The target is a flavodoxin from Meiothermus, or possibly one domain of it.

Target sequence: MGTWRILIAYASRLGSTREIAQVIGKVLARRGIGVEVRPVEEVEHLEGYQAVMVGSPIREGQWLPEARDFVQTHRDALRQLPLVYFAVSGLMSNPTPEHFHEVYGYLSEVRAMAEPWEVGIFAGSLDYDRLEPHQLVKVLSKGLPKGDFRRWQDVQAWAEDVADRLLLEQARQQASRSGEKSFKPSSGDTPKPG

The binder is a nanobody with this starting sequence: QVQLQESGGGLVQPGGSLRLSCAASGSAFSKYNLGWYRQPPGKQREWVATITTKGETSYADSVKGRFAISRDNAKNTVYLQMNDLKPEDTAVYYCNAFDNVRISWGQGTQVTVSS

Predicted starting complex, target first:
Amino acid sequence: MGTWRILIAYASRLGSTREIAQVIGKVLARRGIGVEVRPVEEVEHLEGYQAVMVGSPIREGQWLPEARDFVQTHRDALRQLPLVYFAVSGLMSNPTPEHFHEVYGYLSEVRAMAEPWEVGIFAGSLDYDRLEPHQLVKVLSKGLPKGDFRRWQDVQAWAEDVADRLLLEQARQQASRSGEKSFKPSSGDTPKPG
Amino acid sequence: QVQLQESGGGLVQPGGSLRLSCAASGSAFSKYNLGWYRQPPGKQREWVATITTKGETSYADSVKGRFAISRDNAKNTVYLQMNDLKPEDTAVYYCNAFDNVRISWGQGTQVTVSS
């Protein structure tokens, strides 16, 4: 019953990224991994977790401030653990190579603080009615359409790949701790004359 | 996942040429867009070239007309032909493979253009 506990720490404004974090968590849990899904603001320390995922939407060319603060605050611990990032961006409603590279580039700051094993990049959802007027003007000026552009099969497939990697690392660490000995014949295997 | 290994870097004089190769293993190569980035000394990594799954190419302005990206799906290899090299092309060159979700990187190969 040596179950790894994995933290999925997310930042979210309108719920799109929270829902992606929750789906990732369900995939990992289905694979037998212990998972906690928490807003970054509710996480005070990383004690007791064997791996961490951090996710945020992209706003103004960056992760949200609370996600960036989380990585900076916990930088030393994150560098010692398996670490995965994901980002959610309206640019991926139209997934072109140029948009992919642009979104990936926005992670340069957090990657410099703590380099992850993997990065997932996903489209989000956008409800114009939930935006402040200045946010709506900016969204419209960038041509970002309203709607739900999340490709849930992509999120799930990516999460399965991450789970594979986490389970392999768990097995490697468990084998190291078990101190498995090679079997060797001993005096108990030698028949007595008799 | 796909794993990438670059080769072909080295020291070359200005005006010279090099051909970089990047061999892929693992997942199906033909499903990925492929590209090259470079990181000059003391600078941030910058995009160089991309070739899509359909074979469409694009280039940074600084290399257009001098560099050519190509792919050979039968050999699971992407290439960067670099002609008329200049000192400012000195960098570690990284190949990459990406889809709509994730990106995989090679370890990089050093190109040095020096008189």

The site on the target includes a helical face bearing Pro97, Glu98, Phe100, His101 and Tyr104, a strand running through Ile121 and Phe122, and a helix carrying Asp154, Trp158 and Asp161. Residues are numbered sequentially along each chain, without an antibody numbering scheme.

The structures here are computed, so read every effect on binding as a prediction. Each trial makes one or more swaps in the parent, the best binder so far, and is compared with it.

## Trial 1

Ile103, in the binder's CDR3 loop, rests against the target's Phe100 and Tyr104. Does tryptophan in its place leave binding unchanged?

Prediction: No, binding drops sharply. No reliable pose emerges, perhaps because the double ring is too bulky beside these aromatics.

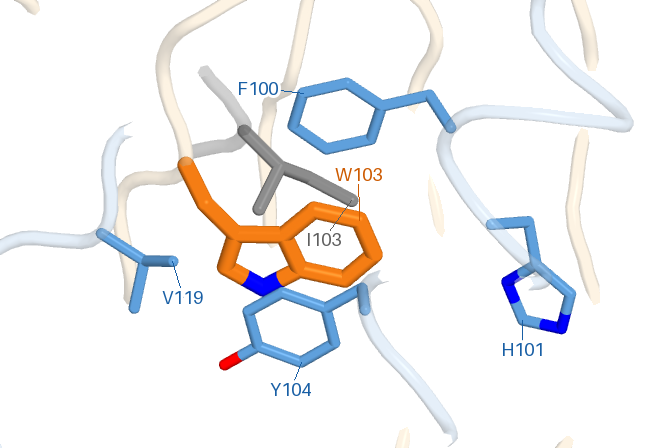
Tryptophan (orange) in place of Ile103 (gray), with the target's Phe100, His101, Tyr104 and Val119 (blue). Throughout, dashed lines are the polar contacts of just the one model drawn; the text goes by what most predictions agree on, which may be fewer bonds.

## Trial 2

CDR3's Val101 makes a backbone-to-backbone hydrogen bond with the target's Ile121 and nestles against Phe122, Asp154 and Trp158. How would glutamine here change the interaction?

Prediction: It would weaken it greatly. The binder's placement becomes uncertain; a longer, polar side chain probably suits this largely aromatic niche poorly.

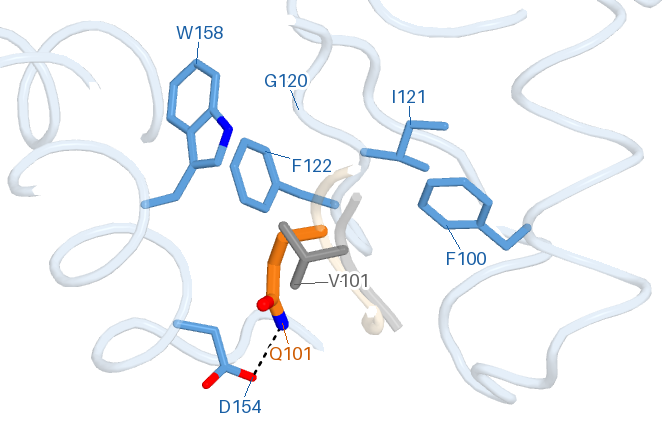
Glutamine in place of Val101, with the target's Ile121, Phe122 and Trp158.

## Trial 3

CDR3's Phe98 lies against the target's Pro97, Phe100 and His101, while Val101 sits by Phe122 and Trp158. What verdict describes binding with tryptophan in place of Phe98 and methionine in place of Val101?

Prediction: Decline, a steep one, with no dependable pose. Both swaps add bulk, and either could be responsible.

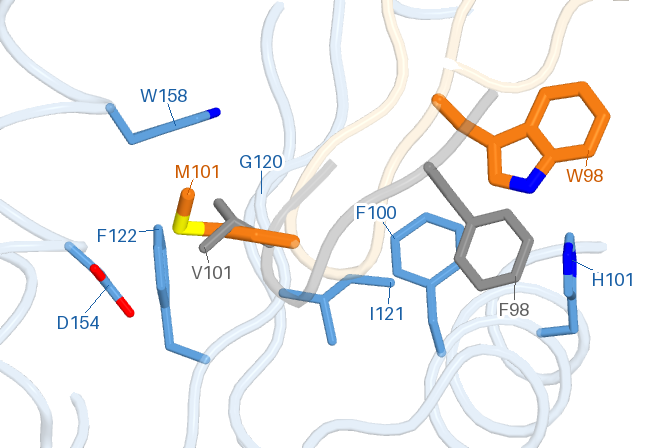
Tryptophan at 98 and methionine at 101, with the target's Phe100, His101 and Trp158.

## Trial 4

Thr50 in CDR2 grazes the target's Pro97 and His101. Arg102 in CDR3 leans on the target's Trp158 and forms a salt bridge with Asp161. Does glutamine in place of Thr50, with isoleucine in place of Arg102, leave binding unchanged?

Prediction: No, binding falls far, and the pose is unresolved. Isoleucine cannot form a salt bridge, though glutamine may share the blame.

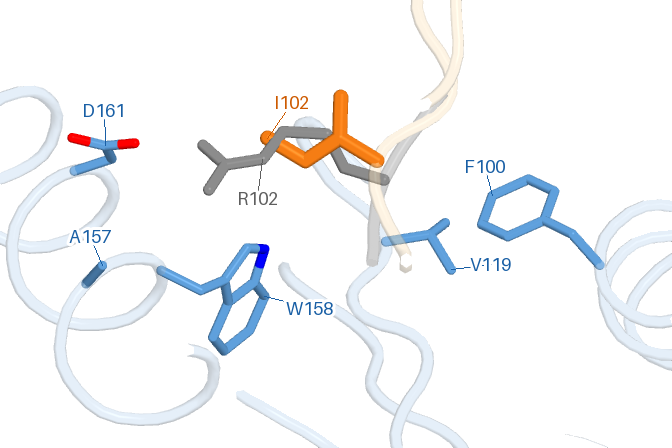
Isoleucine in place of Arg102, laid onto the parent's pose, with the target's Trp158 and Asp161.

## Trial 5

CDR3's Asn100 touches the target's Pro95, and Val101 bonds to the target's strand. How would valine in place of Asn100 and proline in place of Val101 change the interaction?

Prediction: It would weaken it severely, leaving no credible pose. Proline lacks a backbone amide hydrogen and might disrupt the strand pairing, but the swaps' effects cannot be separated.

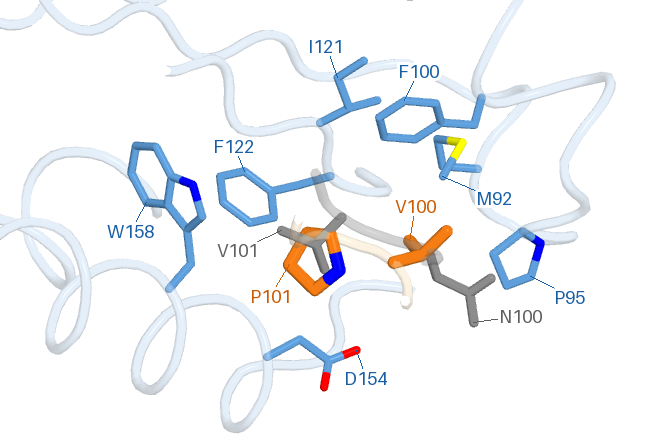
Valine at 100 and proline at 101, with the target's Pro95, Ile121 and Phe122.

## Trial 6

Asn33 in CDR1 just brushes the target's Pro97. What follows for binding with aspartate in its place?

Prediction: Decline, and a large one. No pose is trustworthy. So faint a contact explains little, though a negative charge may be unwelcome near the target's Glu98.

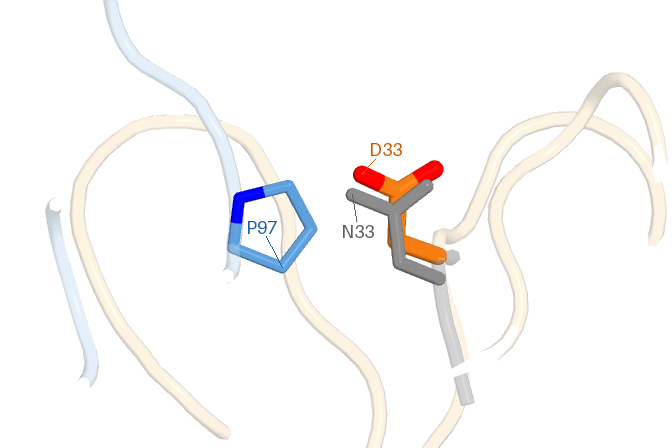
Aspartate in place of Asn33, with the target's Pro97.

## Trial 7

CDR2's Ser58 skims the target's Glu98, and CDR3's Asp99 skims its Phe100. Do threonine in place of Ser58 and glutamate in place of Asp99 leave binding unchanged?

Prediction: No, binding goes down heavily, without a settled pose. The light original contacts do not explain why these conservative swaps cost so much.

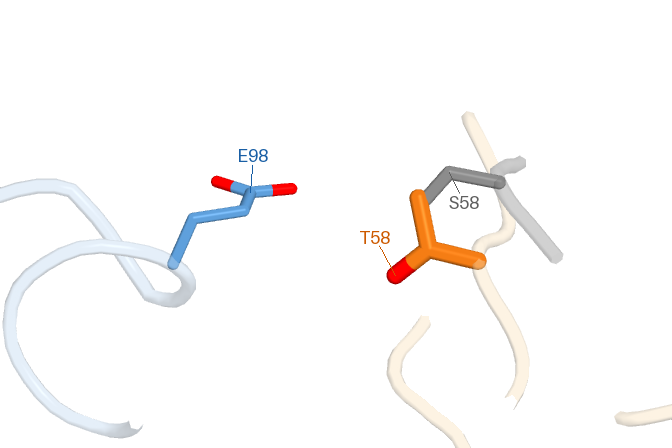
Threonine in place of Ser58, with the target's Glu98.

## Trial 8

The binder's Thr50 only just reaches the target's Pro97 and His101. How would glycine in its place change the interaction?

Prediction: It would weaken it. The pose becomes doubtful; losing the side chain may leave a gap or loosen the binder's strand.

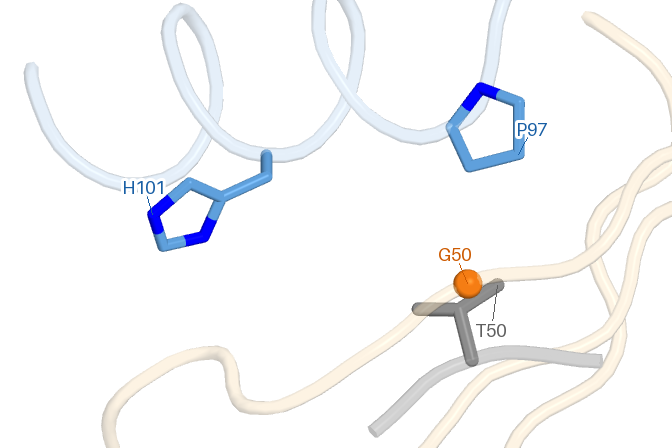
Glycine in place of Thr50, with the target's Pro97 and His101.

## Trial 9

The binder's Ile103 meets the target's Phe100 and Tyr104. Which word sums up binding with phenylalanine in its place?

Prediction: Decline, by a wide margin, with no convincing pose. Both aromatics tried here fare badly, suggesting a space shaped for a compact, branched side chain.

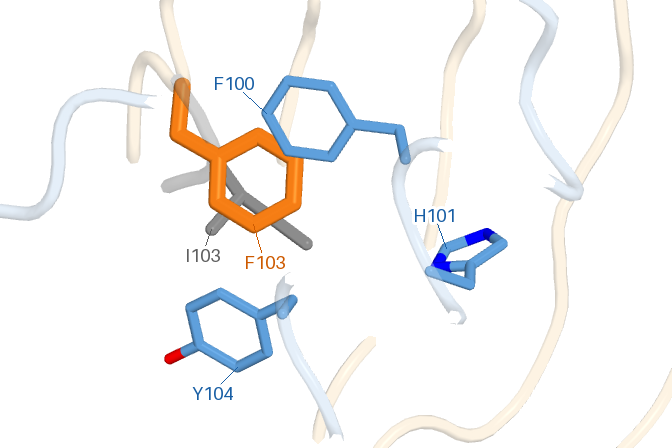
Phenylalanine in place of Ile103, with the target's Phe100, His101 and Tyr104.

## Trial 10

The binder's Phe98 presses on the target's Pro97, Phe100 and His101. Does tyrosine in its place leave binding unchanged?

Prediction: No, binding drops greatly, and no firm pose remains. The added hydroxyl may lack room or a hydrogen-bonding partner.

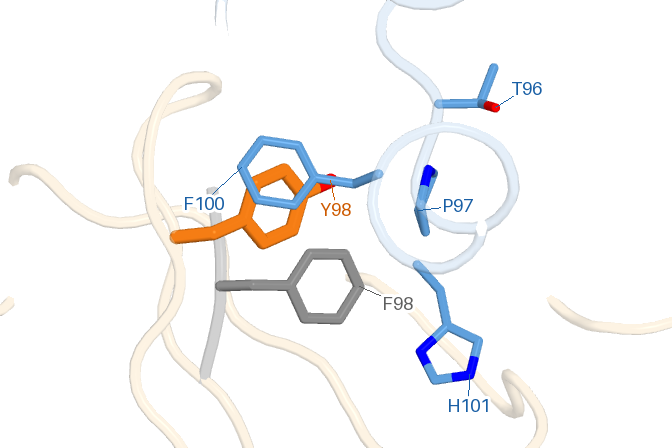
Tyrosine in place of Phe98, with the target's Pro97, Phe100 and His101.

## Trial 11

The binder's Arg102 contacts the target's Trp158 and Asp161, pairing with the latter's charge. How would lysine in its place change the interaction?

Prediction: It would strengthen it, and this variant becomes the parent. Lysine keeps the salt bridge and the Trp158 contact but no longer packs against Asp161. Its slimmer tip may deliver the charge with less crowding.

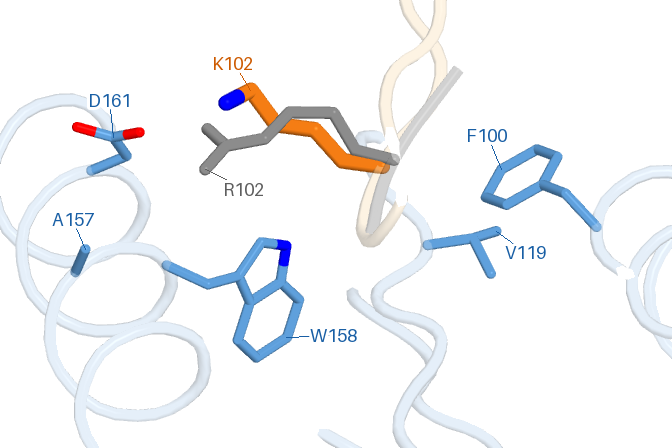
Lysine in place of Arg102, with the target's Trp158 and Asp161.

## Trial 12

The binder's Asp99 grazes the target's Phe100, and Asn100 rests on its Pro95. What verdict describes binding with asparagine in place of Asp99 and threonine in place of Asn100?

Prediction: Decline, a severe one, with the pose uncertain. The lost charge or the new branching could disturb CDR3.

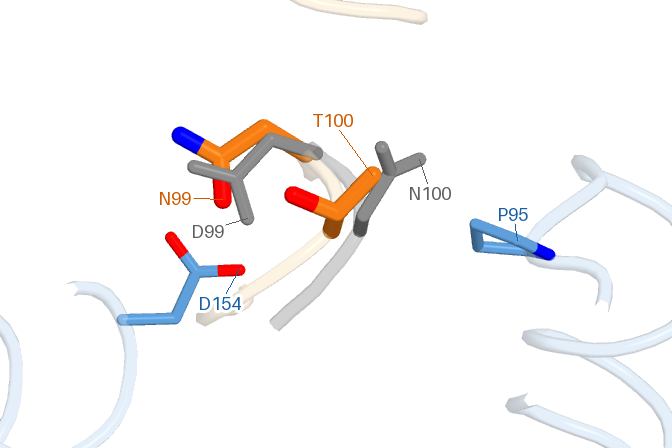
Asparagine at 99 and threonine at 100, laid onto the parent's pose, with the target's Pro95 and Asp154.

## Trial 13

Neither Leu34 in CDR1 nor Lys54 in CDR2 touches the target consistently. Do methionine in place of Leu34 and glutamate in place of Lys54 leave binding unchanged?

Prediction: No, binding goes up, and both swaps are carried forward. Neither new residue makes steady contact, but the binder's framework Tyr37 now packs against the target's Tyr104. The effect seems indirect and cannot be assigned to either swap.

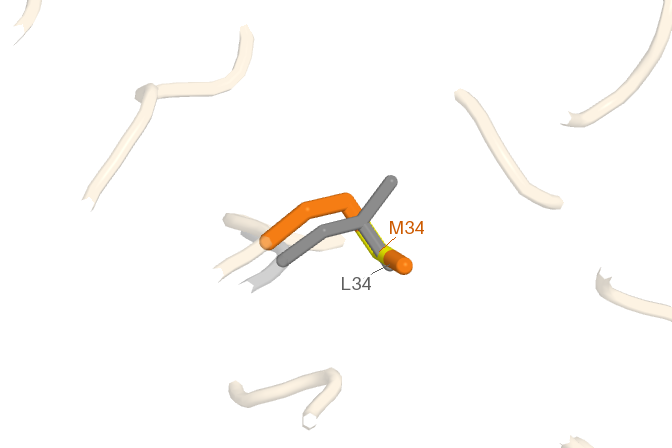
Methionine in place of Leu34, with no target residue close enough to be drawn.

## Trial 14

The binder's Asn100 lies against the target's Pro95. How would isoleucine in its place change the interaction?

Prediction: It would weaken it greatly. The Pro95 contact persists, so contacts do not explain the loss. Like valine and threonine, tried earlier in pairs, isoleucine branches near the backbone, which may strain this loop.

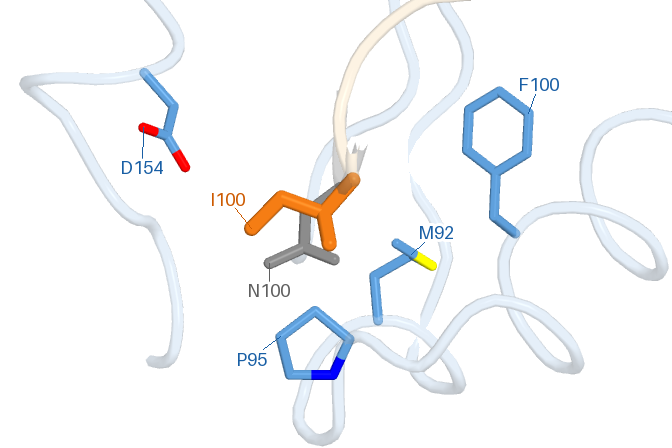
Isoleucine in place of Asn100, with the target's Met92, Pro95, Phe100 and Asp154.

## Trial 15

In the current parent, Thr50 hydrogen-bonds to the target's His101. What does tyrosine in its place mean for binding?

Prediction: Improvement, a large one, making this the new parent. Tyrosine gives up the hydrogen bond but spreads across the target's Pro97, Glu98 and His101. Its broad ring probably covers surface that threonine leaves open.

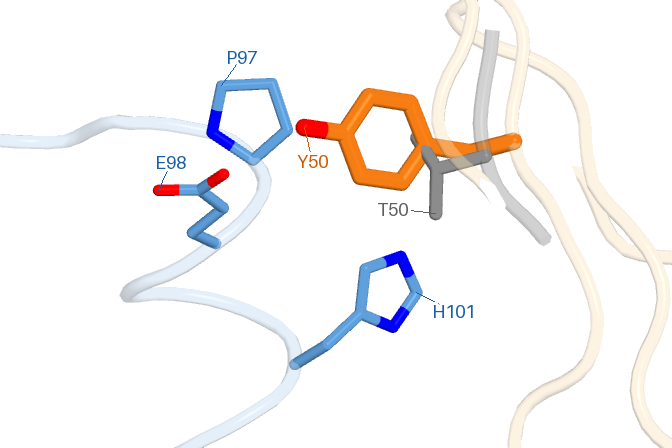
Tyrosine in place of Thr50, with the target's Pro97, Glu98 and His101.

## Trial 16

The binder's Tyr50 covers the target's Pro97, Glu98 and His101, while Val101 bonds to Ile121 and meets Phe122, Asp154 and Trp158. Do histidine in place of Tyr50 and tryptophan in place of Val101 leave binding unchanged?

Prediction: No, binding falls sharply. Histidine retains only Pro97, while tryptophan keeps valine's contacts and adds the target's Ala157. Lost coverage at 50, crowding at 101, or both may be responsible.

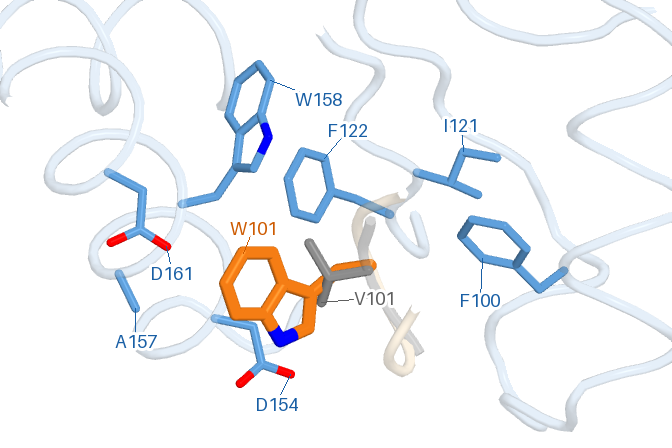
Tryptophan in place of Val101, with the target's Ile121, Phe122, Ala157 and Trp158.

## Trial 17

The binder's Asn33 lightly touches the target's Pro97. How would histidine in its place change the interaction?

Prediction: It likely wouldn't change it, and the parent stays. Histidine sits more fully against Pro97 without clear benefit. This position may tolerate a mostly neutral ring better than aspartate's charge.

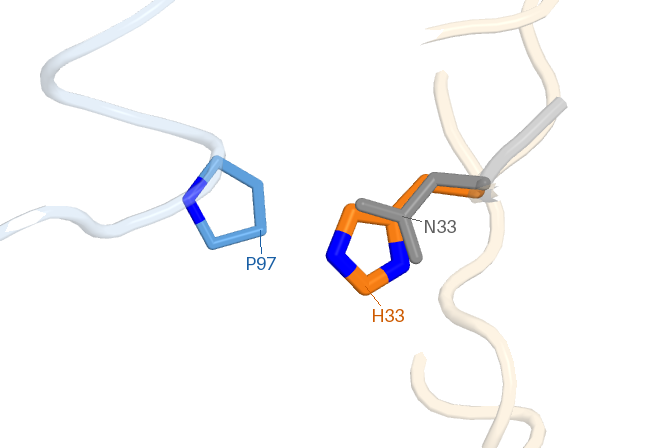
Histidine in place of Asn33, with the target's Pro97.

## Trial 18

The binder's Phe98 contacts the target's Pro97, Phe100 and His101. Which word describes binding with leucine in its place?

Prediction: Decline. Leucine loses His101, although the binder's Asn33 now packs against Pro97 and Lys102 gains a salt bridge to the target's Glu118. Leucine probably underfills a space that tyrosine and tryptophan may overfill.

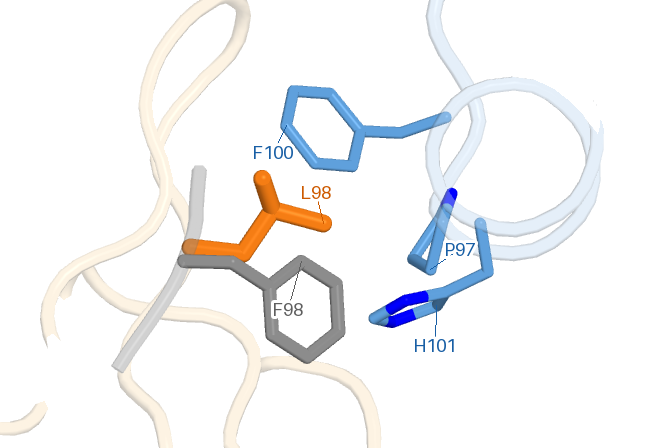
Leucine in place of Phe98, with the target's Pro97, Phe100 and His101.

## What this target wants

The best design comes from trial 15 and carries Met34, Tyr50, Glu54 and Lys102. It is predicted to bind far better than the starting nanobody, with a confidently modelled interface.

Final sequence: QVQLQESGGGLVQPGGSLRLSCAASGSAFSKYNMGWYRQPPGKQREWVAYITTEGETSYADSVKGRFAISRDNAKNTVYLQMNDLKPEDTAVYYCNAFDNVKISWGQGTQVTVSS

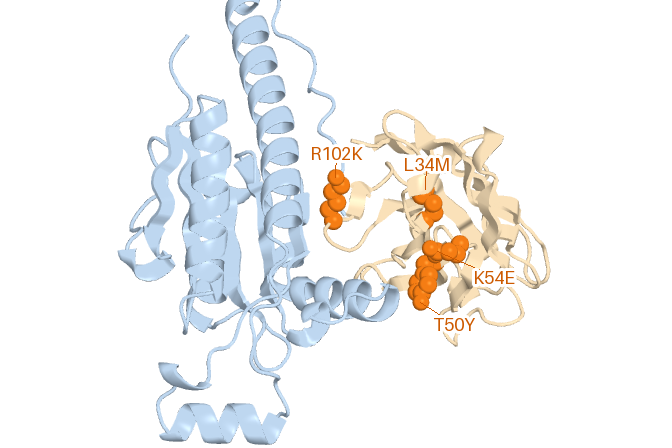
The final complex, with the target pale blue, the binder pale orange and the changed side chains as orange spheres.

The predictions favor covering the target's helical face with aromatics: tyrosine at binder position 50 over Pro97, Glu98 and His101, and phenylalanine at 98 against Pro97, Phe100 and His101. The binder's framework supports them, with Tyr37 hydrogen-bonding to His101, Trp47 resting against it, and Trp105 hydrogen-bonding to Tyr104.

In CDR3, they favor asparagine at 100, compact hydrophobic residues at 101 and 103, and lysine at 102 facing the target's Asp161. Valine at 101 fits beside the target's Phe122 and Trp158 while bonding to Ile121's backbone, and isoleucine at 103 fits against Phe100 and Tyr104. Met34 and Glu54 are supported only as a pair.

The predictions argue against aromatics at binder position 103, a larger or smaller residue at 98, glutamine at 101, isoleucine at 100, glycine at 50 and aspartate at 33.